# Designing a helical minibinder against HPr

The target is the phosphocarrier protein HPr from a Planctomycetota bacterium. Proteins of this family relay phosphoryl groups in the bacterial phosphotransferase system.

Target sequence: MELRRTVHVVNEQGLHARPCHAVVAMALEYLAELSVCHGEYQVNGKSILSLMTLNAPQGTELLLVASGADAAQLLDVLEDLFRAGFAIGES

Starting binder, 89 residues: SEEELKRELLALMEESLRLHRKIKKLVEENDPKNIPEIERLQSEQDDVINEIFDKAGPLKALVDEFFEETEPEHVEVIRNFWALKKAAQ

Computed backbone of the complex, before any changes:
Amino acid sequence: MELRRTVHVVNEQGLHARPCHAVVAMALEYLAELSVCHGEYQVNGKSILSLMTLNAPQGTELLLVASGADAAQLLDVLEDLFRAGFAIGES
Amino acid sequence: SEEELKRELLALMEESLRLHRKIKKLVEENDPKNIPEIERLQSEQDDVINEIFDKAGPLKALVDEFFEETEPEHVEVIRNFWALKKAAQ
């Protein structure tokens, strides 16, 4: 079962290494597979190196695509993470 | 101790760079036979990078500086790898 969720990069510095790690650290707690898409460009959401290639600046719209038993829960927590600009646990 | 943590982080950073250099060399050969080994090394580097961030603790700034300096080349090598994979399809 594949689920989709649109998110936006709201933090000023964009999707650089530290936000990429935040995504992966969260995603690794779930069984679901995760892909992150920018247009037709799709990367493995559980790979920091792959996510960094998006190099998505502030304002970029990304599509999260997850499949697996806990995909809905994964997308919910990632949506919150993106909405917070990756500041969860730092503010 | 913070001094011990710094030594551990610097060792992990050196290991990450060692893996990066191996990947870069294989990508530069532009040989599709290298793809399985490049992917294995990338998975290993992902694990090391995760550990660097997980261990950062009070040394977050040191970790941020390391990636700020190295991220552009890491991205370039991985994008070149994607081009190699695409050409091999």

The site is mostly helical. One side carries the target's H16, A17, R18 and H21, and the other runs from S47 through I48, L49, S50, M52 and T53 to N55, with the strand residues Y41 and V43 alongside. The binder covers it with helices 2 and 3.

All structures and binding effects described here come from computational prediction, not experiment. Each design is made from, and compared with, the baseline, meaning the most favorable sequence up to that point. Edits always refer to the binder.

## The target's S47–L49 segment and H21

The first design combines D46Y in helix 2 with E71F in helix 3, and predicted affinity falls sharply. The complex cannot be modelled reliably, so only the old contacts offer clues. The binder's D46 hydrogen-bonds to the target's S47 and to the backbone of I48 and L49, while its E71 bonds to the backbone of target A17. Carboxylates are good partners for exposed backbone NH groups, and aromatic rings are probably poor substitutes. The starting sequence remains the baseline.

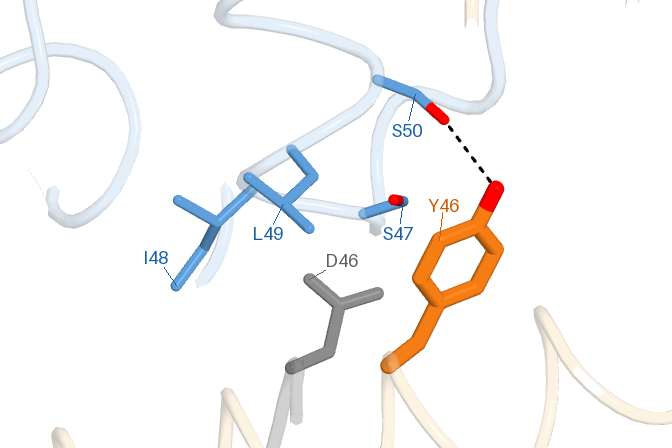
D46Y beside target S47, I48, L49 and S50, with the old side chain gray, the new one orange and the target's residues blue. Each close-up shows one of several predicted models, with close polar atoms joined by dashes; some don't hold up in repeat predictions, and the text doesn't count them.

Q45M with D54E, both in helix 2, is predicted to bind more tightly. Methionine lies against the target's L49 as glutamine did, but offers it a less polar surface, and the longer acid at 54 keeps the hydrogen bond to target H21. The binder's Q42 and N50 gain hydrogen bonds to target S50 and H21, respectively, while its K60 loses a salt bridge to target E90. Either edit could be responsible for the gain, and both enter the baseline.

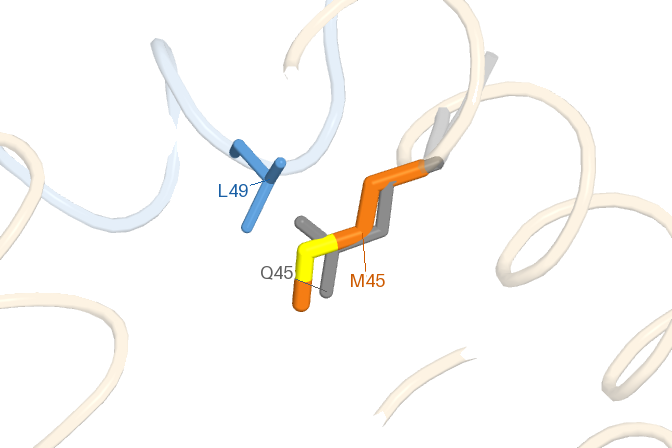
Q45M next to the target's L49.

The pair E54Q and V75F gives a much poorer predicted binder. Glutamine no longer holds the target's H21, and the bond from binder Q42 to target S50 disappears. In helix 3, the phenylalanine reaches beyond target M52 to T53 and N55. Losing the acid beside the histidine may matter, but so may the bulk of the ring. Neither edit is kept.

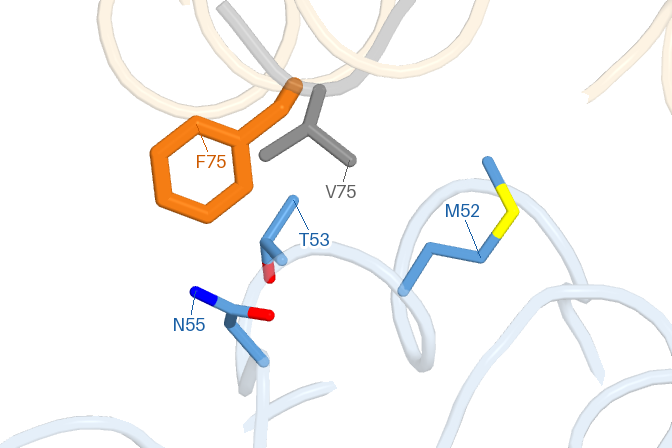
V75F with the target's M52, T53 and N55.

## The face around the target's A17

F53Y together with V75K brings a large predicted loss. The binder's F53 lies across target A17, R18 and H21, and tyrosine gives up the contact with A17, perhaps because its hydroxyl fits poorly there. Lysine at 75 stays against target M52 and adds a hydrogen bond to N55. That bond does not rescue the design, which is set aside.

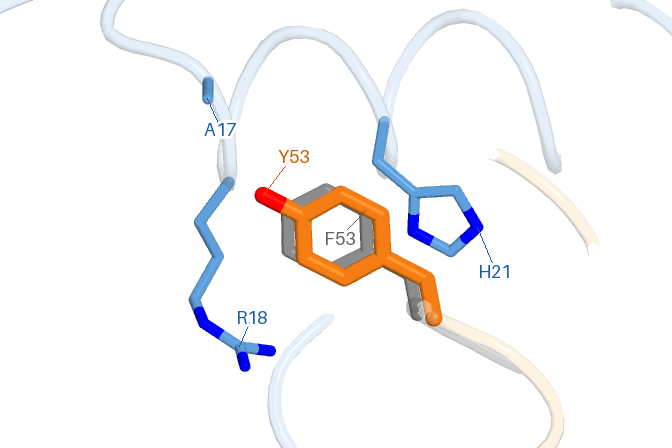
F53Y among target residues A17, R18 and H21.

With D64N and E71F, both in helix 3, the binder is predicted to bind far more weakly. Neutral asparagine gives up the salt bridge to the target's R18. Phenylalanine still meets target H16 and M52 but loses A17 and its backbone hydrogen bond. The binder's Q42 and N50 also lose their hydrogen bonds, suggesting a disturbance that spreads to helix 2. Both acids stay in the baseline.

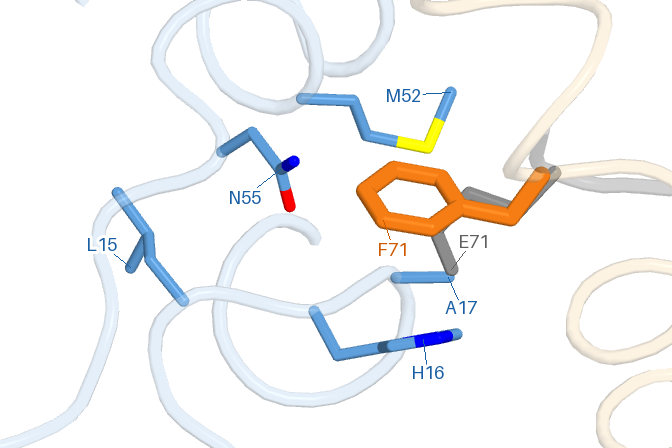
E71F near the target's H16, A17 and M52.

Predicted affinity also drops steeply for D46T with E54L, and no dependable arrangement of the complex emerges. Threonine is uncharged and may be unable to reproduce the aspartate's bonds to target S47, I48 and L49. Leucine has no side-chain group that could hydrogen-bond to target H21. Their separate costs are unknown, and both are discarded.

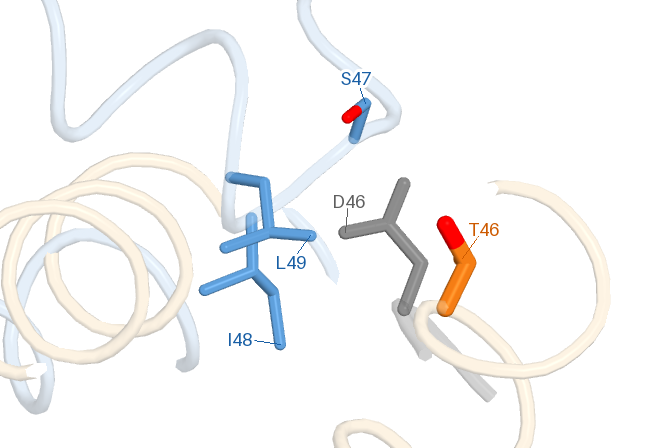
D46T, with the variant laid onto the earlier design's pose, beside target S47, I48 and L49.

## The target's I48, L49 and M52

H74M, a single edit in helix 3, raises predicted affinity. The histidine only grazes the target's L49 and M52, whereas methionine settles against M52. A flexible, nonpolar side chain plausibly suits this hydrophobic surface better than a polar ring. The gain belongs to this edit alone, and it joins the baseline.

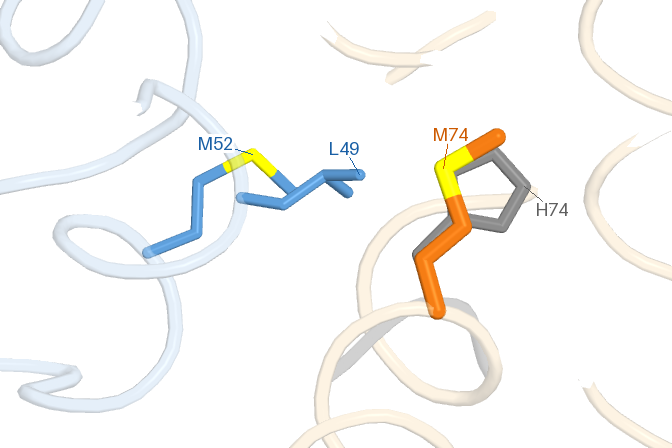
H74M alongside the target's L49 and M52.

D46Q with K60E is a poorer predicted binder. In helix 3, glutamate turns a like-charge encounter with the target's R18 into a salt bridge, which looks favorable. Glutamine at 46, however, bonds to the backbone of target K46 and I48 and loses the bonds to S47 and L49, and the binder's I49 parts from target L49. The rearrangement around position 46 may outweigh the new charge pair. The baseline is unchanged.

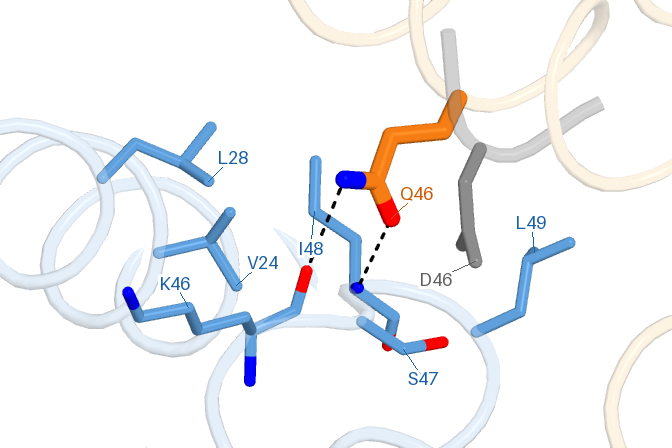
D46Q with the target's K46, S47, I48 and L49.

Making I49Y and F53N in helix 2 causes a large predicted loss. Tyrosine keeps the target's I48 but trades L49 for H21. Asparagine hydrogen-bonds to H21 yet abandons A17 and R18, and the binder's F67 also leaves target A17. New polar contacts apparently cannot replace the original hydrophobic fit, and the pair is dropped.

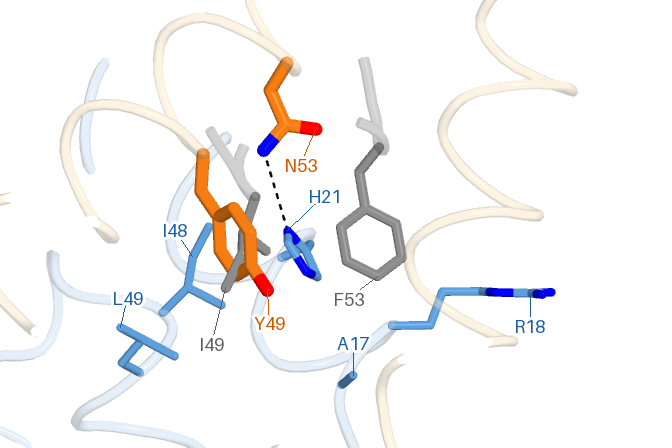
I49Y and F53N facing target A17, R18, H21, I48 and L49.

F53S with E71W is predicted to bind much more weakly, and the binder's placement becomes too uncertain to interpret. Serine removes the ring that covered target A17, R18 and H21, while tryptophan removes the carboxylate that engaged the A17 backbone. Both changes plausibly undermine the same patch, and neither is retained.

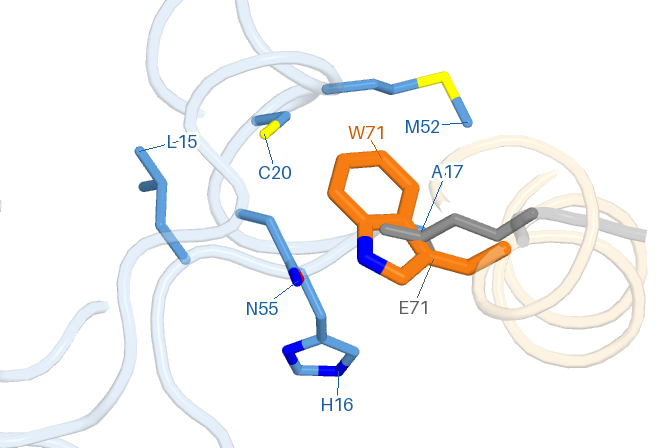
E71W in the vicinity of the target's H16, A17 and M52.

## The rim at the target's T53 and R18

A56E in helix 2 and W82F in helix 3 together yield a predicted gain. Alanine had no lasting contact with the target, whereas glutamate forms a salt bridge with its R18. The smaller ring at 82 moves from target V43 to S50 and T53. Charge pairing and a better fit are both possible explanations, and the two edits pass into the baseline together.

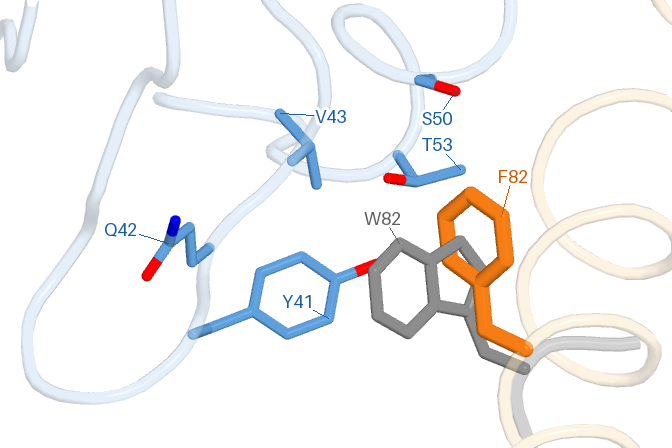
W82F with the target's Y41, V43, S50 and T53.

D46E with V63A leaves predicted affinity about the same. Glutamate keeps hydrogen bonds to target S47 and the L49 backbone, though not the one to I48. Position 63, in helix 3, only skims target R18 with either side chain. Of the replacements tried at binder position 46, this one preserves the carboxylate, which suggests that the acidic group matters more than its exact reach. With no advantage, the edits are not adopted.

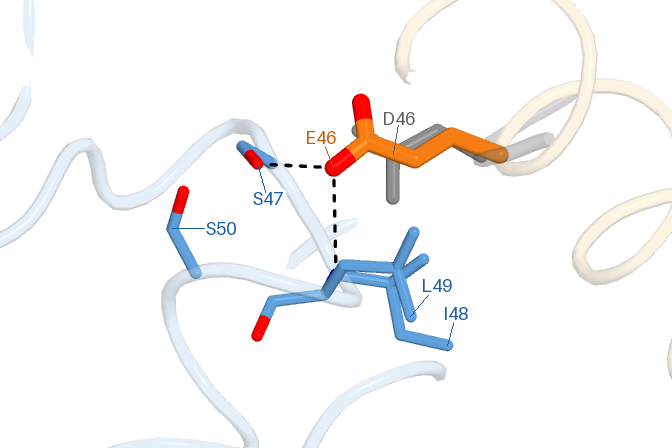
D46E beside target S47, I48, L49 and S50.

V75R makes little difference to predicted binding. Arginine retains the valine's contacts with target M52 and T53, reaches N55 and hydrogen-bonds to the M52 backbone. The position can evidently hold a long, positive side chain, which hints that F53Y was the costlier partner of V75K. Valine stays.

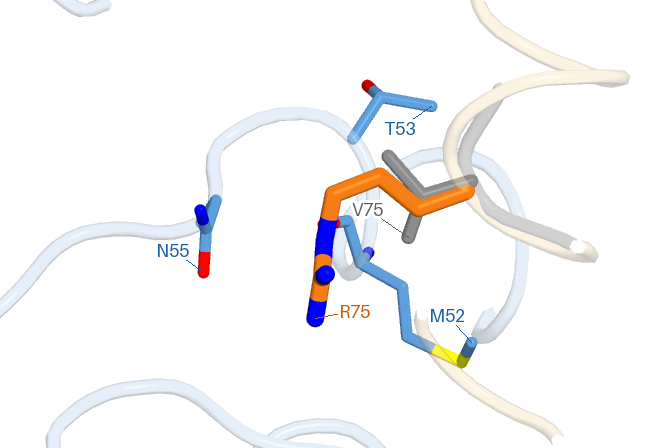
V75R against the target's M52, T53 and N55.

The design carrying K60M and F82D is a comparable predicted binder. Methionine rests against the target's R18 without lysine's repelling charge, while aspartate loses target S50 and hardly reaches T53. Either both changes are minor or their effects cancel, so the ring at 82 cannot be called essential. The baseline stands.

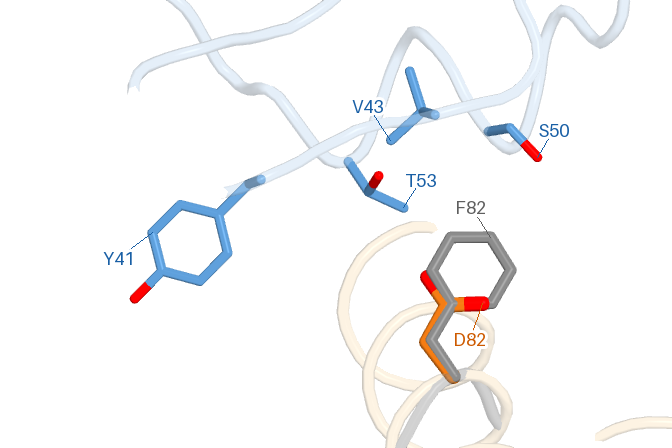
F82D near target Y41, V43, S50 and T53.

## Around the target's R18 and the neighboring helix

For E56Y, predicted affinity is essentially unchanged, although the salt bridge to target R18 disappears and tyrosine finds no stable partner. That bridge therefore seems dispensable, and it is a doubtful explanation for the gain from A56E with W82F. Glutamate is retained.

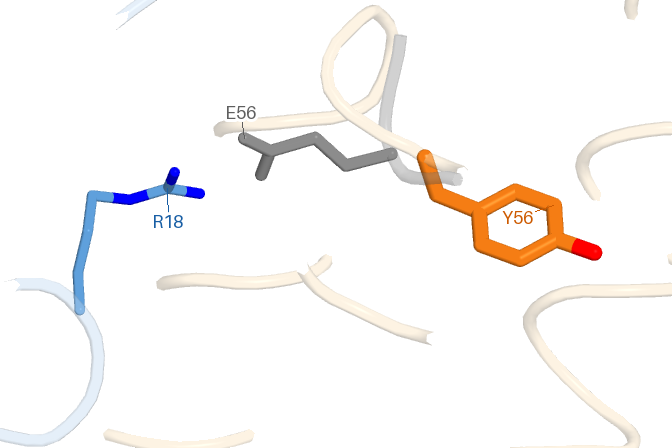
E56Y and the target's R18.

V63Y lowers predicted affinity. Tyrosine makes fuller contact with the target's R18 than valine does, so the contacts alone do not explain the loss. Since alanine was tolerated here, crowding by the large ring is one possibility. The edit is rejected.

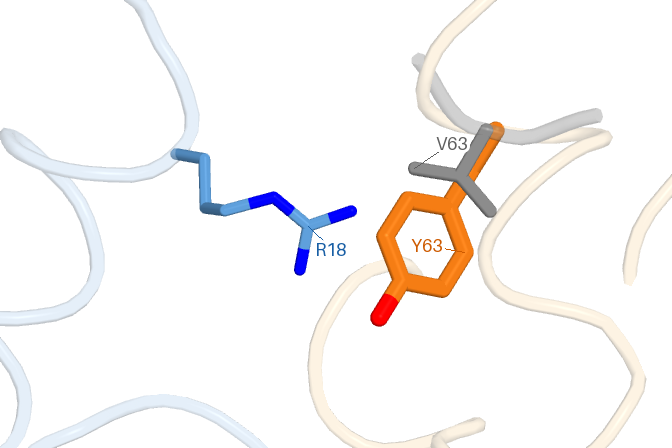
V63Y next to target R18.

D46L with K60W is a far poorer predicted binder. Leucine touches the target's I48 and L49 but makes none of the aspartate's hydrogen bonds, and the binder's Q42 loses its hold on target S47, L49 and S50. Residue 60 now bonds to target R18 through its backbone. The loss fits a need for an acid at 46, although tryptophan may contribute. Neither edit is carried forward.

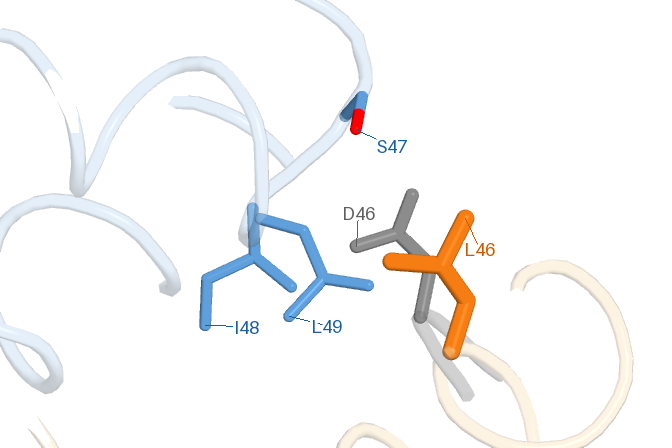
D46L with the target's S47, I48 and L49.

K60M paired with R79Q gives no appreciable predicted change. Methionine again lies against the target's R18. Glutamine, in helix 3, preserves the arginine's contact with target T53 and the hydrogen bond to its backbone, so a positive charge seems unnecessary there. The baseline is kept.

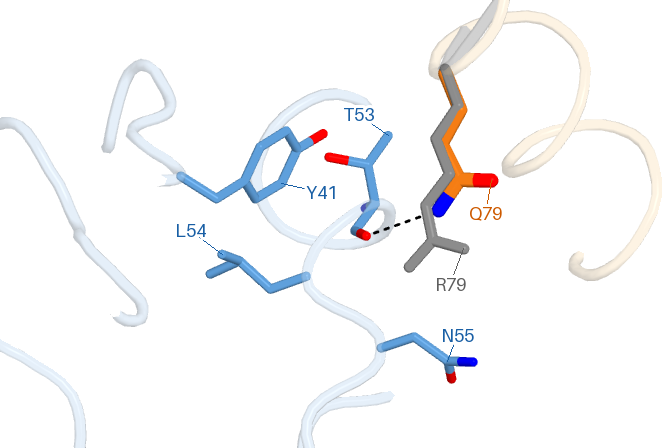
R79Q beside target Y41, T53, L54 and N55.

## The assembled interface

The best design overall is the one produced by A56E and W82F, which also carries Q45M, D54E and H74M. It is predicted to bind much more tightly than the starting sequence, and its interface is modelled with confidence.

Final binder: SEEELKRELLALMEESLRLHRKIKKLVEENDPKNIPEIERLQSEMDDVINEIFEKEGPLKALVDEFFEETEPEMVEVIRNFFALKKAAQ

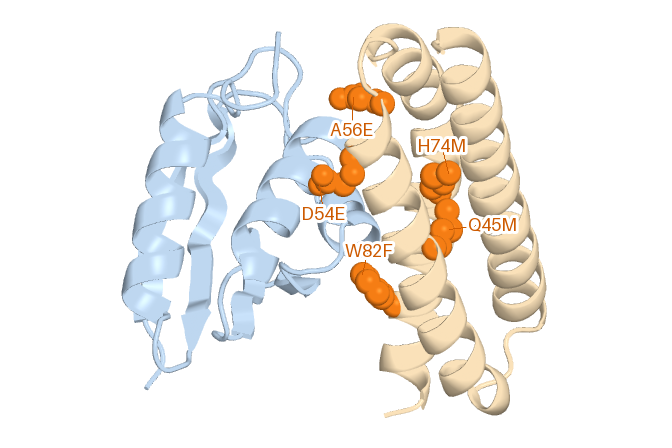
The whole final complex, with the target pale blue, the binder pale orange and the side chains that differ from the start as orange spheres.

The predictions favor acidic anchors set among hydrophobic contacts. The binder needs a carboxylate at 46, aspartate or glutamate, for the target's S47–L49 segment. Its E71 at the A17 backbone, D64 at R18 and an acid at 54 beside H21 also appear worth keeping. Among nonpolar residues, the predictions favor F53 over target A17, R18 and H21, I49 against target I48 and L49, and methionine at 45 and 74 beside target L49 and M52. Most of these preferences rest on paired edits, and H74M is the only gain traced to a single change.

Binder positions 56, 60, 75, 79 and 82 accept some quite different side chains, but additional salt bridges or hydrogen bonds there do not reliably raise predicted affinity. The changes to avoid are neutralizing the acidic anchors, making position 53 smaller or more polar, and placing an aromatic ring at 63 or 71.